# Reshaping a nanobody against a MerR-type protein

The target is an HTH merR-type domain-containing protein from Bacillales: MMIGELSKRTGVSERSLRYYEKKRLISPSRLKNGYREFRESDIEKVQAVQLFLELGLNTDEIYPIISCNNFQIVKNNGCADSAIELYSKKLISVREQIQHLRGTEQHLETLLKFWQEEKKKEEEGIN

The starting binder is a nanobody: QVQLVESGGALVQPGGSLRLSCAASGFTDIFYQMRWYRQAPGKEREWVATIGSISGNTAYEDSVKGRFTISRDDARNTVYLQMNSLKPEDTAVYYCAKFWLDLGSFGVPSSWGQGTQVTVSS

Predicted complex (target, then binder):
């Protein structure tokens, strides 16, 4: 199938599909006229990439998972150590981001309270 | 077992609006996408819109951008497709689908509804 059909079947823009090829997440064959030709198996590959992105991985993080598994959709394939290492690093990174955002939240609450008090002073005429 | 039931399909005049609903039941994974597809007579089923389970990010097929809005109500386990400015070309059976990642196999199993008919005709 051509890139337009793959785009319609997967809900991924043609621009993003070309980017996934650049990142080696999908590997279409080339026809003699130079057009990309995709297989039915590329639908599932694209869908898996979309779901890994939803988990918060970027394309560079997804590539090792896919290449280790050789994008096989069956049974144990010996990639457990690589998957554990990647997900552990991502979990630590996400936990650090949560802590930073909680600090930002507290700072914003303090600023909001300050300006609410200033607004009350202005309305009451206190100077 | 995931079950999906679409509703809200109807006959409507060009320029009209409809809201489709997709009620989900069964076990729900946290790493999934909900999607709308449509199938016009004699054509293959085509993707229309996607909404992510965690991010809530939305995406739309180019011909429906600005006219259709996908949304979700997590409390009701329901996904909606608001369709405005309907055209005869939007006539199709509309399907709700759930795609999720099987973390054990990296497969992408899916569940599909039975479809709801939307007809746009004067």
């Amino acid at each position: 199938m051509m890139i337009g059909e793959l785009s319609k079947r997967t809900g991924v823009s043609e621009r993003s599909l070309r980017y996934y090829e650049k990142k080696r997440l999908i590997s279409p064959s080339r026809l003699k006229n130079g057009y990309r030709e995709f297989r039915e198996s590329d639908i599932e590959k694209v869908q898996a990439v979309q779901l890994f992105l939803e988990l918060g991985l970027n394309t560079d993080e997804i590539y090792p998972i896919i290449s280790c598994n050789n994008f096989q959709i069956v049974k144990n394939n010996g990639c457990a150590d690589s998957a554990i290492e990647l997900y552990s690093k991502k979990l630590i990174s996400v936990r650090e981001q949560i802590q930073h955002l909680r600090g930002t939240e507290q700072h914003l609450e303090t600023l909001l309270k300050f300006w609410q008090e200033e607004k009350k002073k202005e309305e009451e005429g206190i100077n | 077992q995931v079950q999906l039931v679409e509703s809200g399909g109807a006959l409507v005049q060009p320029g009209g609006s409809l809201r489709l609903s997709c009620a989900a039941s069964g076990f729900t994974d946290i790493f999934y996408q909900m999607r709308w597809y449509r199938q016009a007579p004699g054509k293959e089923r085509e993707w229309v819109a996607t909404i992510g389970s965690i991010s809530g990010n939305t995406a739309y097929e180019d011909s429906v951008k600005g006219r259709f809005t996908i949304s979700r109500d997590d409390a009701r386990n329901t996904v909606y497709l608001q369709m405005n400015s309907l055209k005869p070309e939007d006539t199709a059976v509309y399907y709700c689908a759930k795609f999720w990642l099987d973390l054990g196999s990296f497969g992408v199993p899916s569940s599909w509804g039975q479809g709801t008919q939307v007809t746009v005709s004067s």

The site is mostly helical. Target residues K8 to G11 meet mainly the nanobody's framework, while the target's stretch from E44 to L55 faces the three binding loops, CDR1 to CDR3. Numbering is sequential along each chain, with no antibody scheme.

Every structure here is predicted, and every binding outcome is computed from those structures rather than measured. Each candidate is made from and compared with the best design so far, called the reference.

## V108→W

Q: Does V108→W weaken predicted binding?

A: Yes, it does. In CDR3, V108 nestles against target E44, Q47, A48 and L51 and makes a backbone hydrogen bond to E44. With tryptophan, the nanobody has no reliable placement, perhaps because the double ring is too bulky.

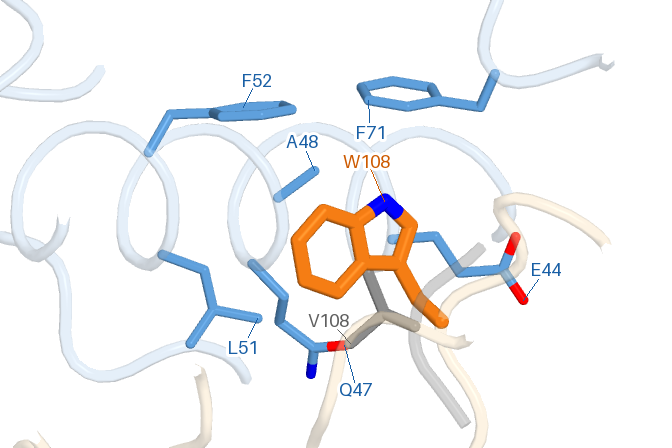
V108→W beside target E44, Q47, A48 and L51, with the old side chain gray, the new one orange and target residues blue. Throughout, dashed lines are the polar contacts of just the one model drawn; a bond that most other predictions lack is treated as absent in the text.

## G52→N and S53→F

Q: Is predicted binding enhanced by G52→N with S53→F?

A: No, it is greatly diminished. In CDR2, G52 grazes target E54 and S53 makes a backbone hydrogen bond to it. The candidate's binding position is uncertain. Larger side chains may crowd this loop, but neither swap can be singled out.

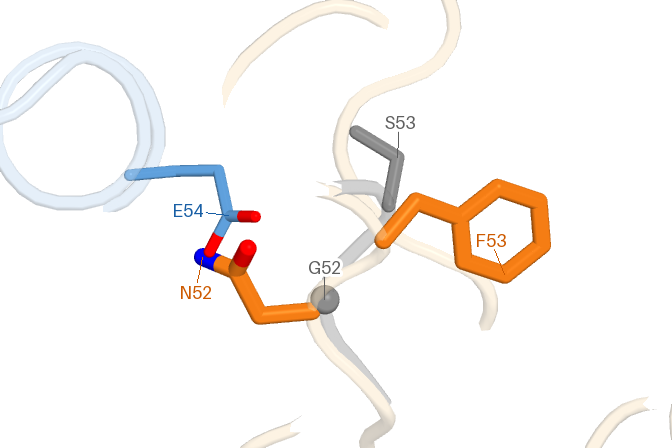
G52→N and S53→F near target E54, with the candidate laid onto the reference's pose.

## F31→L

Q: Briefly: F31→L and predicted binding?

A: It improves. In CDR1, F31 rests on target L55, whereas L31 rests on target L51. The smaller, branched side chain may fit this hydrophobic patch better than a flat ring. This candidate becomes the reference.

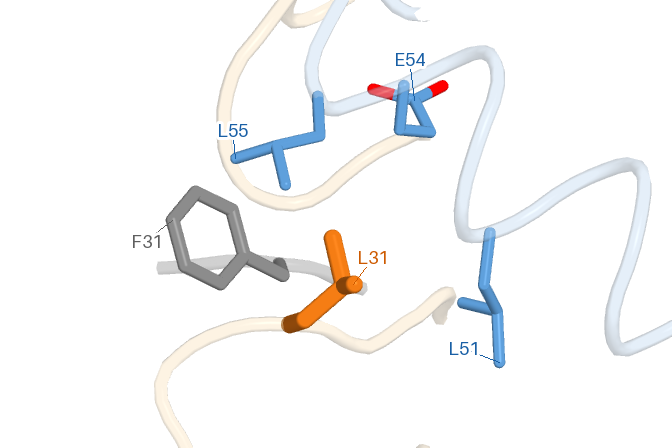
F31→L beside target L51, E54 and L55.

## Y32→R

Q: Does Y32→R weaken modelled binding?

A: Yes. Both side chains at this CDR1 position only brush target L51, and binder F106 even gains a contact with target F71. The contacts do not explain the loss.

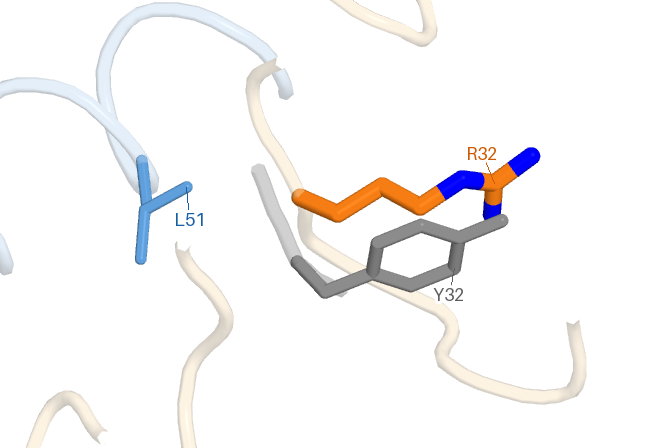
Y32→R near target L51.

## Y32→M and V108→K

Q: Is computed binding enhanced by Y32→M with V108→K?

A: No, it falls sharply. The reference's Y32 hardly reaches the target, while its V108 sits against a partly hydrophobic surface. The candidate cannot be placed with confidence. Burying lysine's charge could be costly, even near target E44, but losing the tyrosine may also matter.

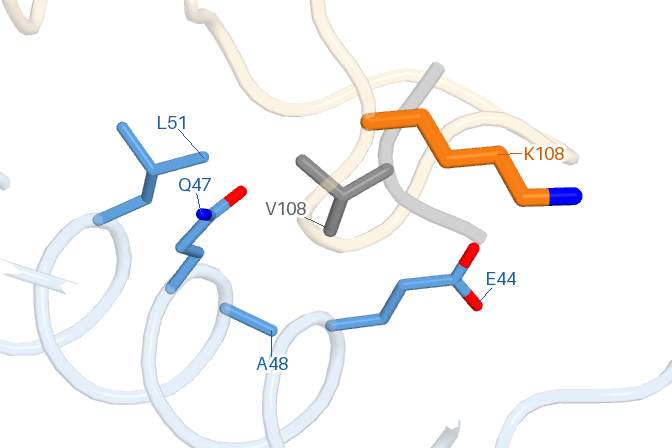
V108→K beside target E44, Q47, A48 and L51.

## R35→K

Q: In short: R35→K and predicted binding?

A: It improves. Both residues at this CDR1 position hydrogen-bond to target Q50 and the backbone of target T10, while binder Q33 loses its packing against target L51. These contacts show no clear cause, though lysine's smaller charged tip may fit more easily. K35 joins L31 in the reference.

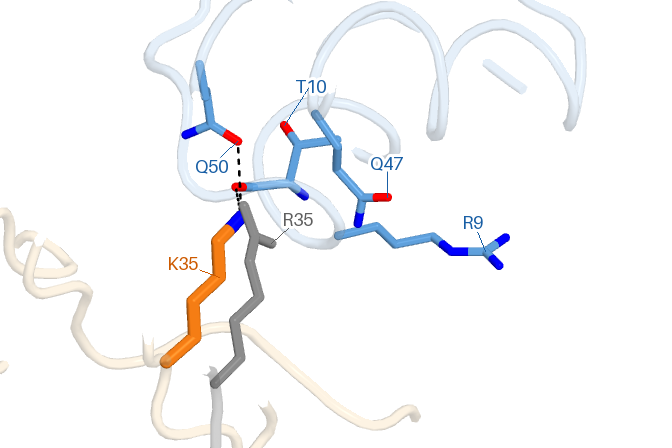
R35→K among target R9, T10, Q47 and Q50.

## Y32→R on the K35 reference

Q: Does Y32→R weaken predicted binding in this setting?

A: Yes, greatly. Y32 skims target L51 and E54, R32 skims only L51, and binder Q33 regains its packing against L51. Such small changes leave the drop unexplained; the tyrosine may help support the loop's shape.

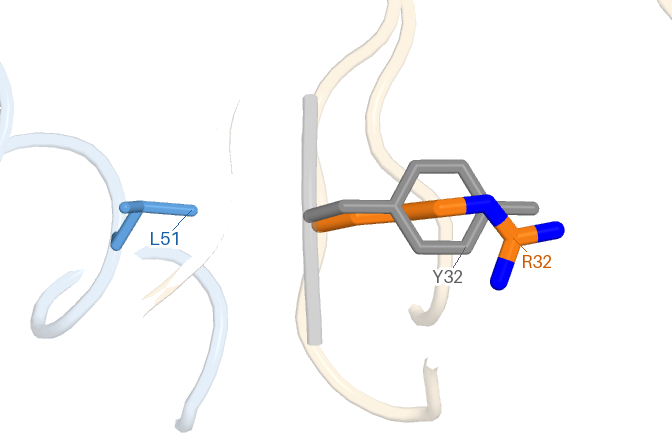
Y32→R beside target L51.

## I54→Q

Q: Is modelled binding enhanced by I54→Q?

A: No, it is much diminished. Binder I54 lies against target E54 and L55, with a backbone hydrogen bond to E54. Glutamine scarcely reaches E54. Binder S55 also loses its hydrogen bonds to E54, and binder K35 its bond to target Q50, although binder Q33 and L101 gain packing against target L51. The hydrophobic isoleucine probably holds CDR2 where its hydrogen bonds can form.

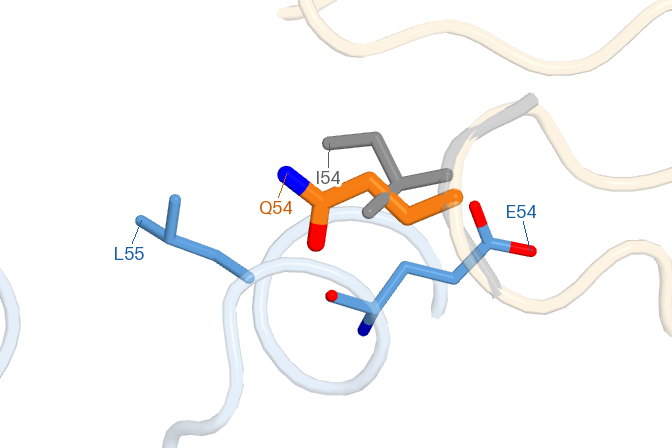
I54→Q beside target E54 and L55.

## K35→R and I54→L

Q: Briefly: K35→R plus I54→L, and computed binding?

A: The pair impairs it. R35 keeps the bond to target T10 but loses the one to target Q50. L54 preserves isoleucine's contacts. The earlier advantage of lysine points toward position 35, though a cost from leucine cannot be excluded.

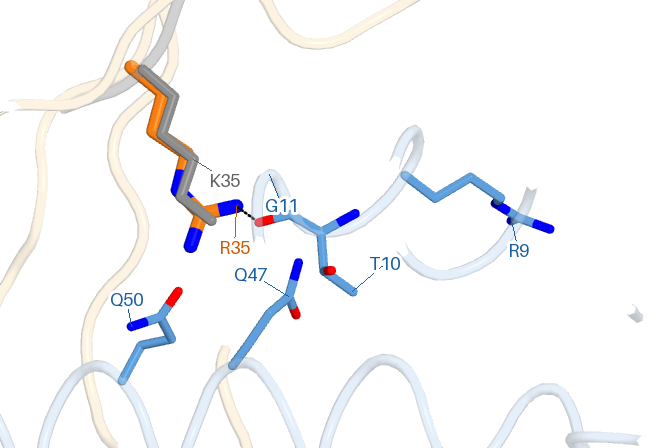
K35→R among target R9, T10, G11, Q47 and Q50.

## Q33→L and F106→R

Q: Does Q33→L with F106→R weaken predicted binding?

A: No, it strengthens it. In CDR1, Q33 only grazes target Q50 and L51, whereas L33 packs against both and against E54, plausibly because leucine suits their nonpolar portions. In CDR3, F106 has faint contact with target F52 and Y87, while R106 leans on target I73. Binder L101 also gains packing against L51. Either swap could be responsible, and both enter the reference.

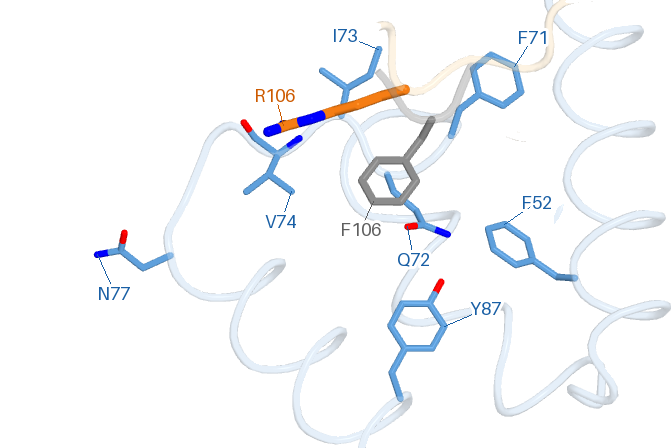
F106→R near target F52, F71, I73 and Y87.

## I54→R

Q: Is predicted binding enhanced by I54→R?

A: No, it drops steeply. Arginine gives up isoleucine's hold on target E54 and L55, merely brushing E54, and the nanobody shifts. Binder L31 loses its packing against target L51, while binder W47 and V108 lose backbone hydrogen bonds to target K8 and E44, respectively. As with glutamine, a polar side chain seems unable to anchor CDR2.

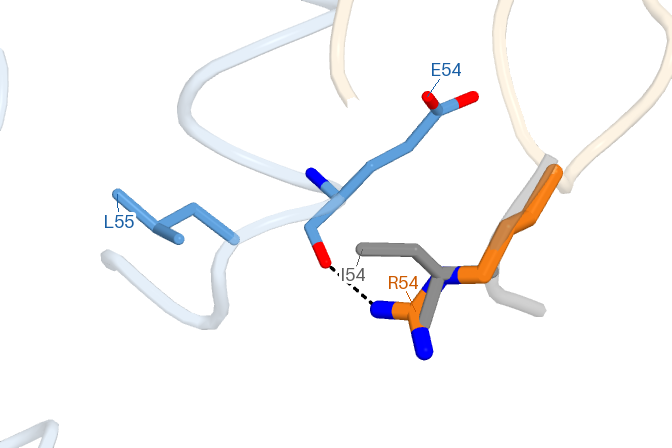
I54→R beside target E54 and L55.

## G107→H

Q: In short: G107→H and modelled binding?

A: No real effect, so G107 stays. This CDR3 glycine lightly touches target E44. Histidine adds only a glancing contact with target F71, while binder L101 picks up target A48. There seems to be room here, but little to gain.

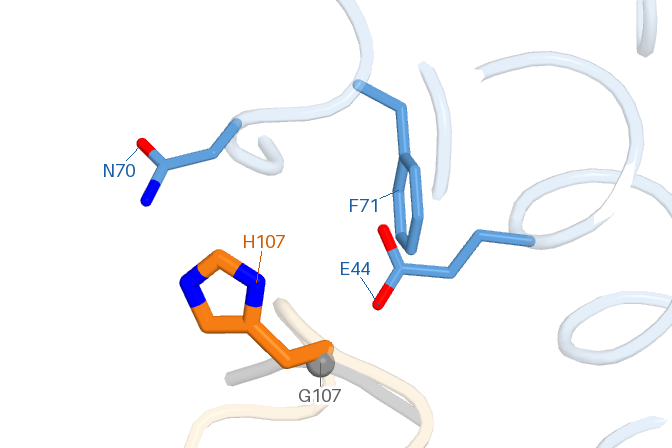
G107→H near target E44, N70 and F71.

## L33→Q and I54→L

Q: Does L33→Q with I54→L weaken computed binding?

A: Yes, it does. Q33 trades leucine's packing for faint contacts with target Q47, Q50 and L51, and binder L31 loses its packing against L51. L54 again keeps isoleucine's contacts. This suggests L33 is useful, but I54→L is never tested alone and may share the blame.

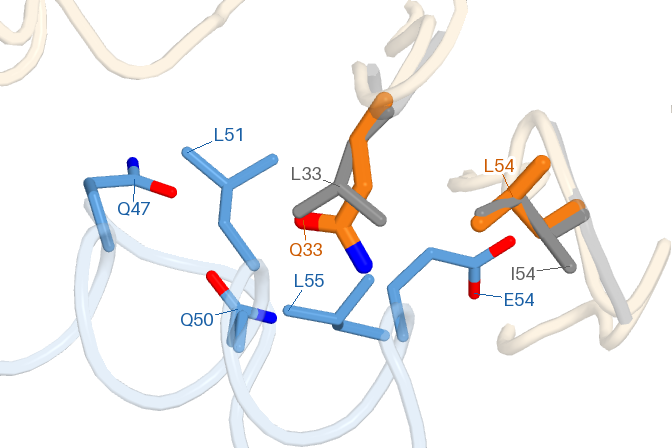
L33→Q and I54→L beside target Q47, Q50, L51, E54 and L55.

## S55→T

Q: Is predicted binding enhanced by S55→T?

A: No, it is essentially unaltered. Threonine retains a hydroxyl and keeps serine's backbone and side-chain hydrogen bonds to target E54. Its extra packing against E54 brings no clear benefit, so S55 stays.

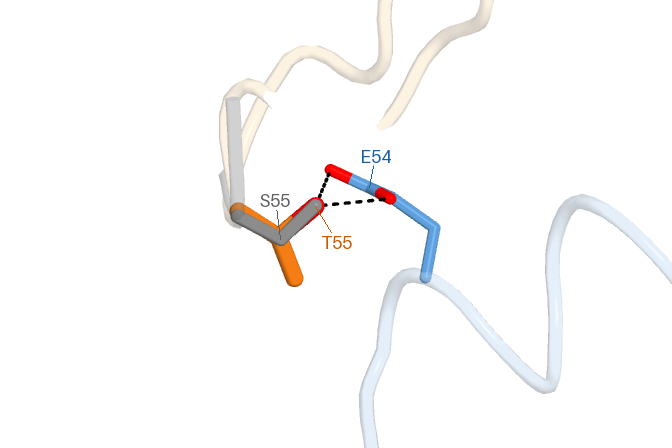
S55→T beside target E54.

## R106→M

Q: Briefly: R106→M and computed binding?

A: No appreciable effect. Methionine keeps arginine's contact with target I73 and adds target F52. Both side chains are long and flexible, and the positive charge appears dispensable. The reference keeps R106.

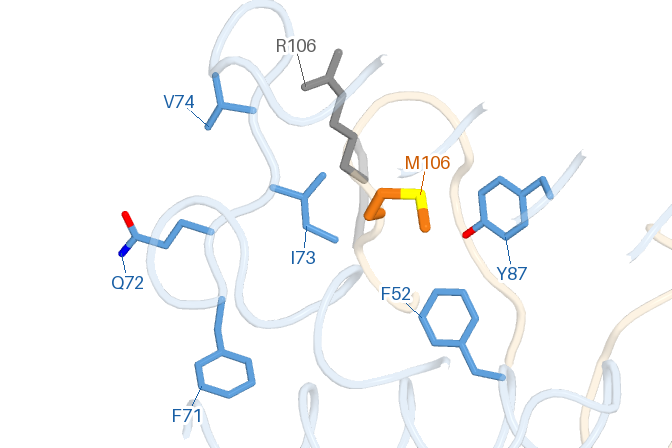
R106→M near target F52, F71, I73 and Y87.

## S55→Y

Q: Does S55→Y weaken modelled binding?

A: No, it looks unaffected. Tyrosine loses serine's side-chain hydrogen bond to target E54, but keeps the backbone bond and lies against that residue. Either packing compensates or the lost bond matters little. S55 is retained.

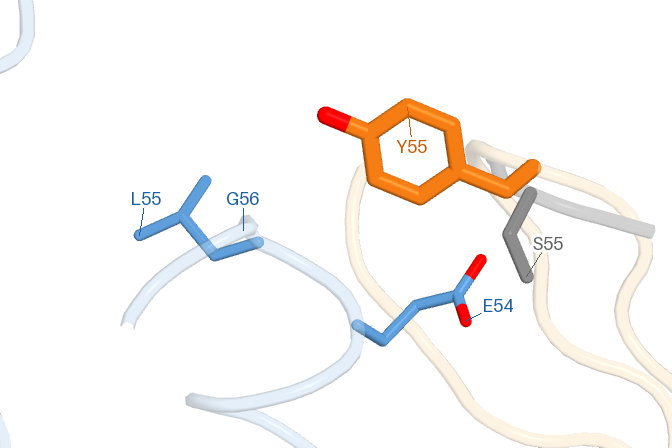
S55→Y beside target E54, L55 and G56.

## L101→Y

Q: Is predicted binding enhanced by L101→Y?

A: No, it is about the same. In CDR3, L101 contacts target L51 and F52. Tyrosine keeps F52 and exchanges L51 for a hydrogen bond to target N69, apparently an even trade. L101 stays.

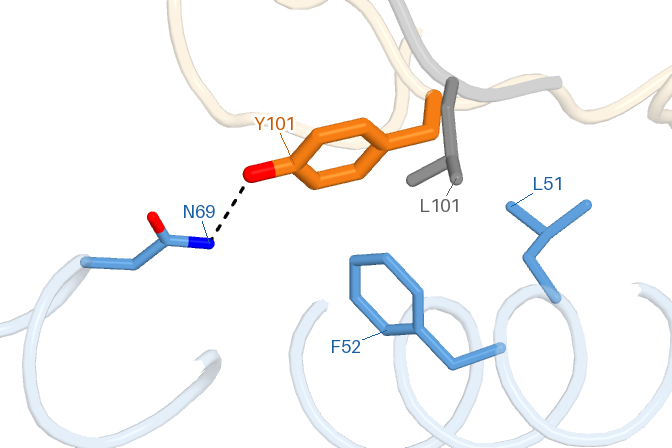
L101→Y beside target L51, F52 and N69.

## The final design

The best design carries F31→L, Q33→L, R35→K and F106→R. It is predicted to bind far better than the start, with a confidently modelled interface.

Its sequence is: QVQLVESGGALVQPGGSLRLSCAASGFTDILYLMKWYRQAPGKEREWVATIGSISGNTAYEDSVKGRFTISRDDARNTVYLQMNSLKPEDTAVYYCAKFWLDLGSRGVPSSWGQGTQVTVSS

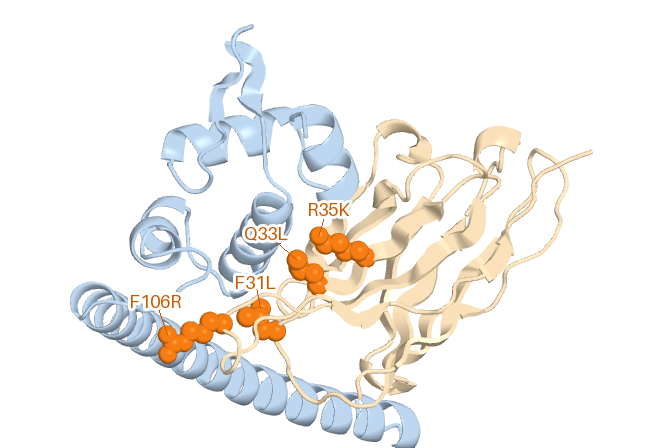
The final complex, with the target pale blue, the binder pale orange and side chains that differ from the start as orange spheres.

## What this target wants

The predictions favor compact hydrophobic side chains along the target's E44 to L55 stretch: binder L31 and L33 around target L51, I54 against target E54 and L55, and V108 against target E44, Q47, A48 and L51. Binder F99 and L101 extend this packing.

Polar contacts complete the modelled interface. The backbone of binder residues 53 to 55 hydrogen-bonds to target E54, and lysine is preferred over arginine at binder position 35, bridging target T10 and Q50. In the framework, Y37 and W47 bond to the backbone of target R9 and K8, and E46 forms a salt bridge with K8.

Binder positions 55, 101, 106 and 107 tolerate the single swaps tried. The predictions argue for keeping Y32 and for avoiding polar or charged residues at binder position 54, bulk or possibly charge at 108, and enlarging 52 and 53 together.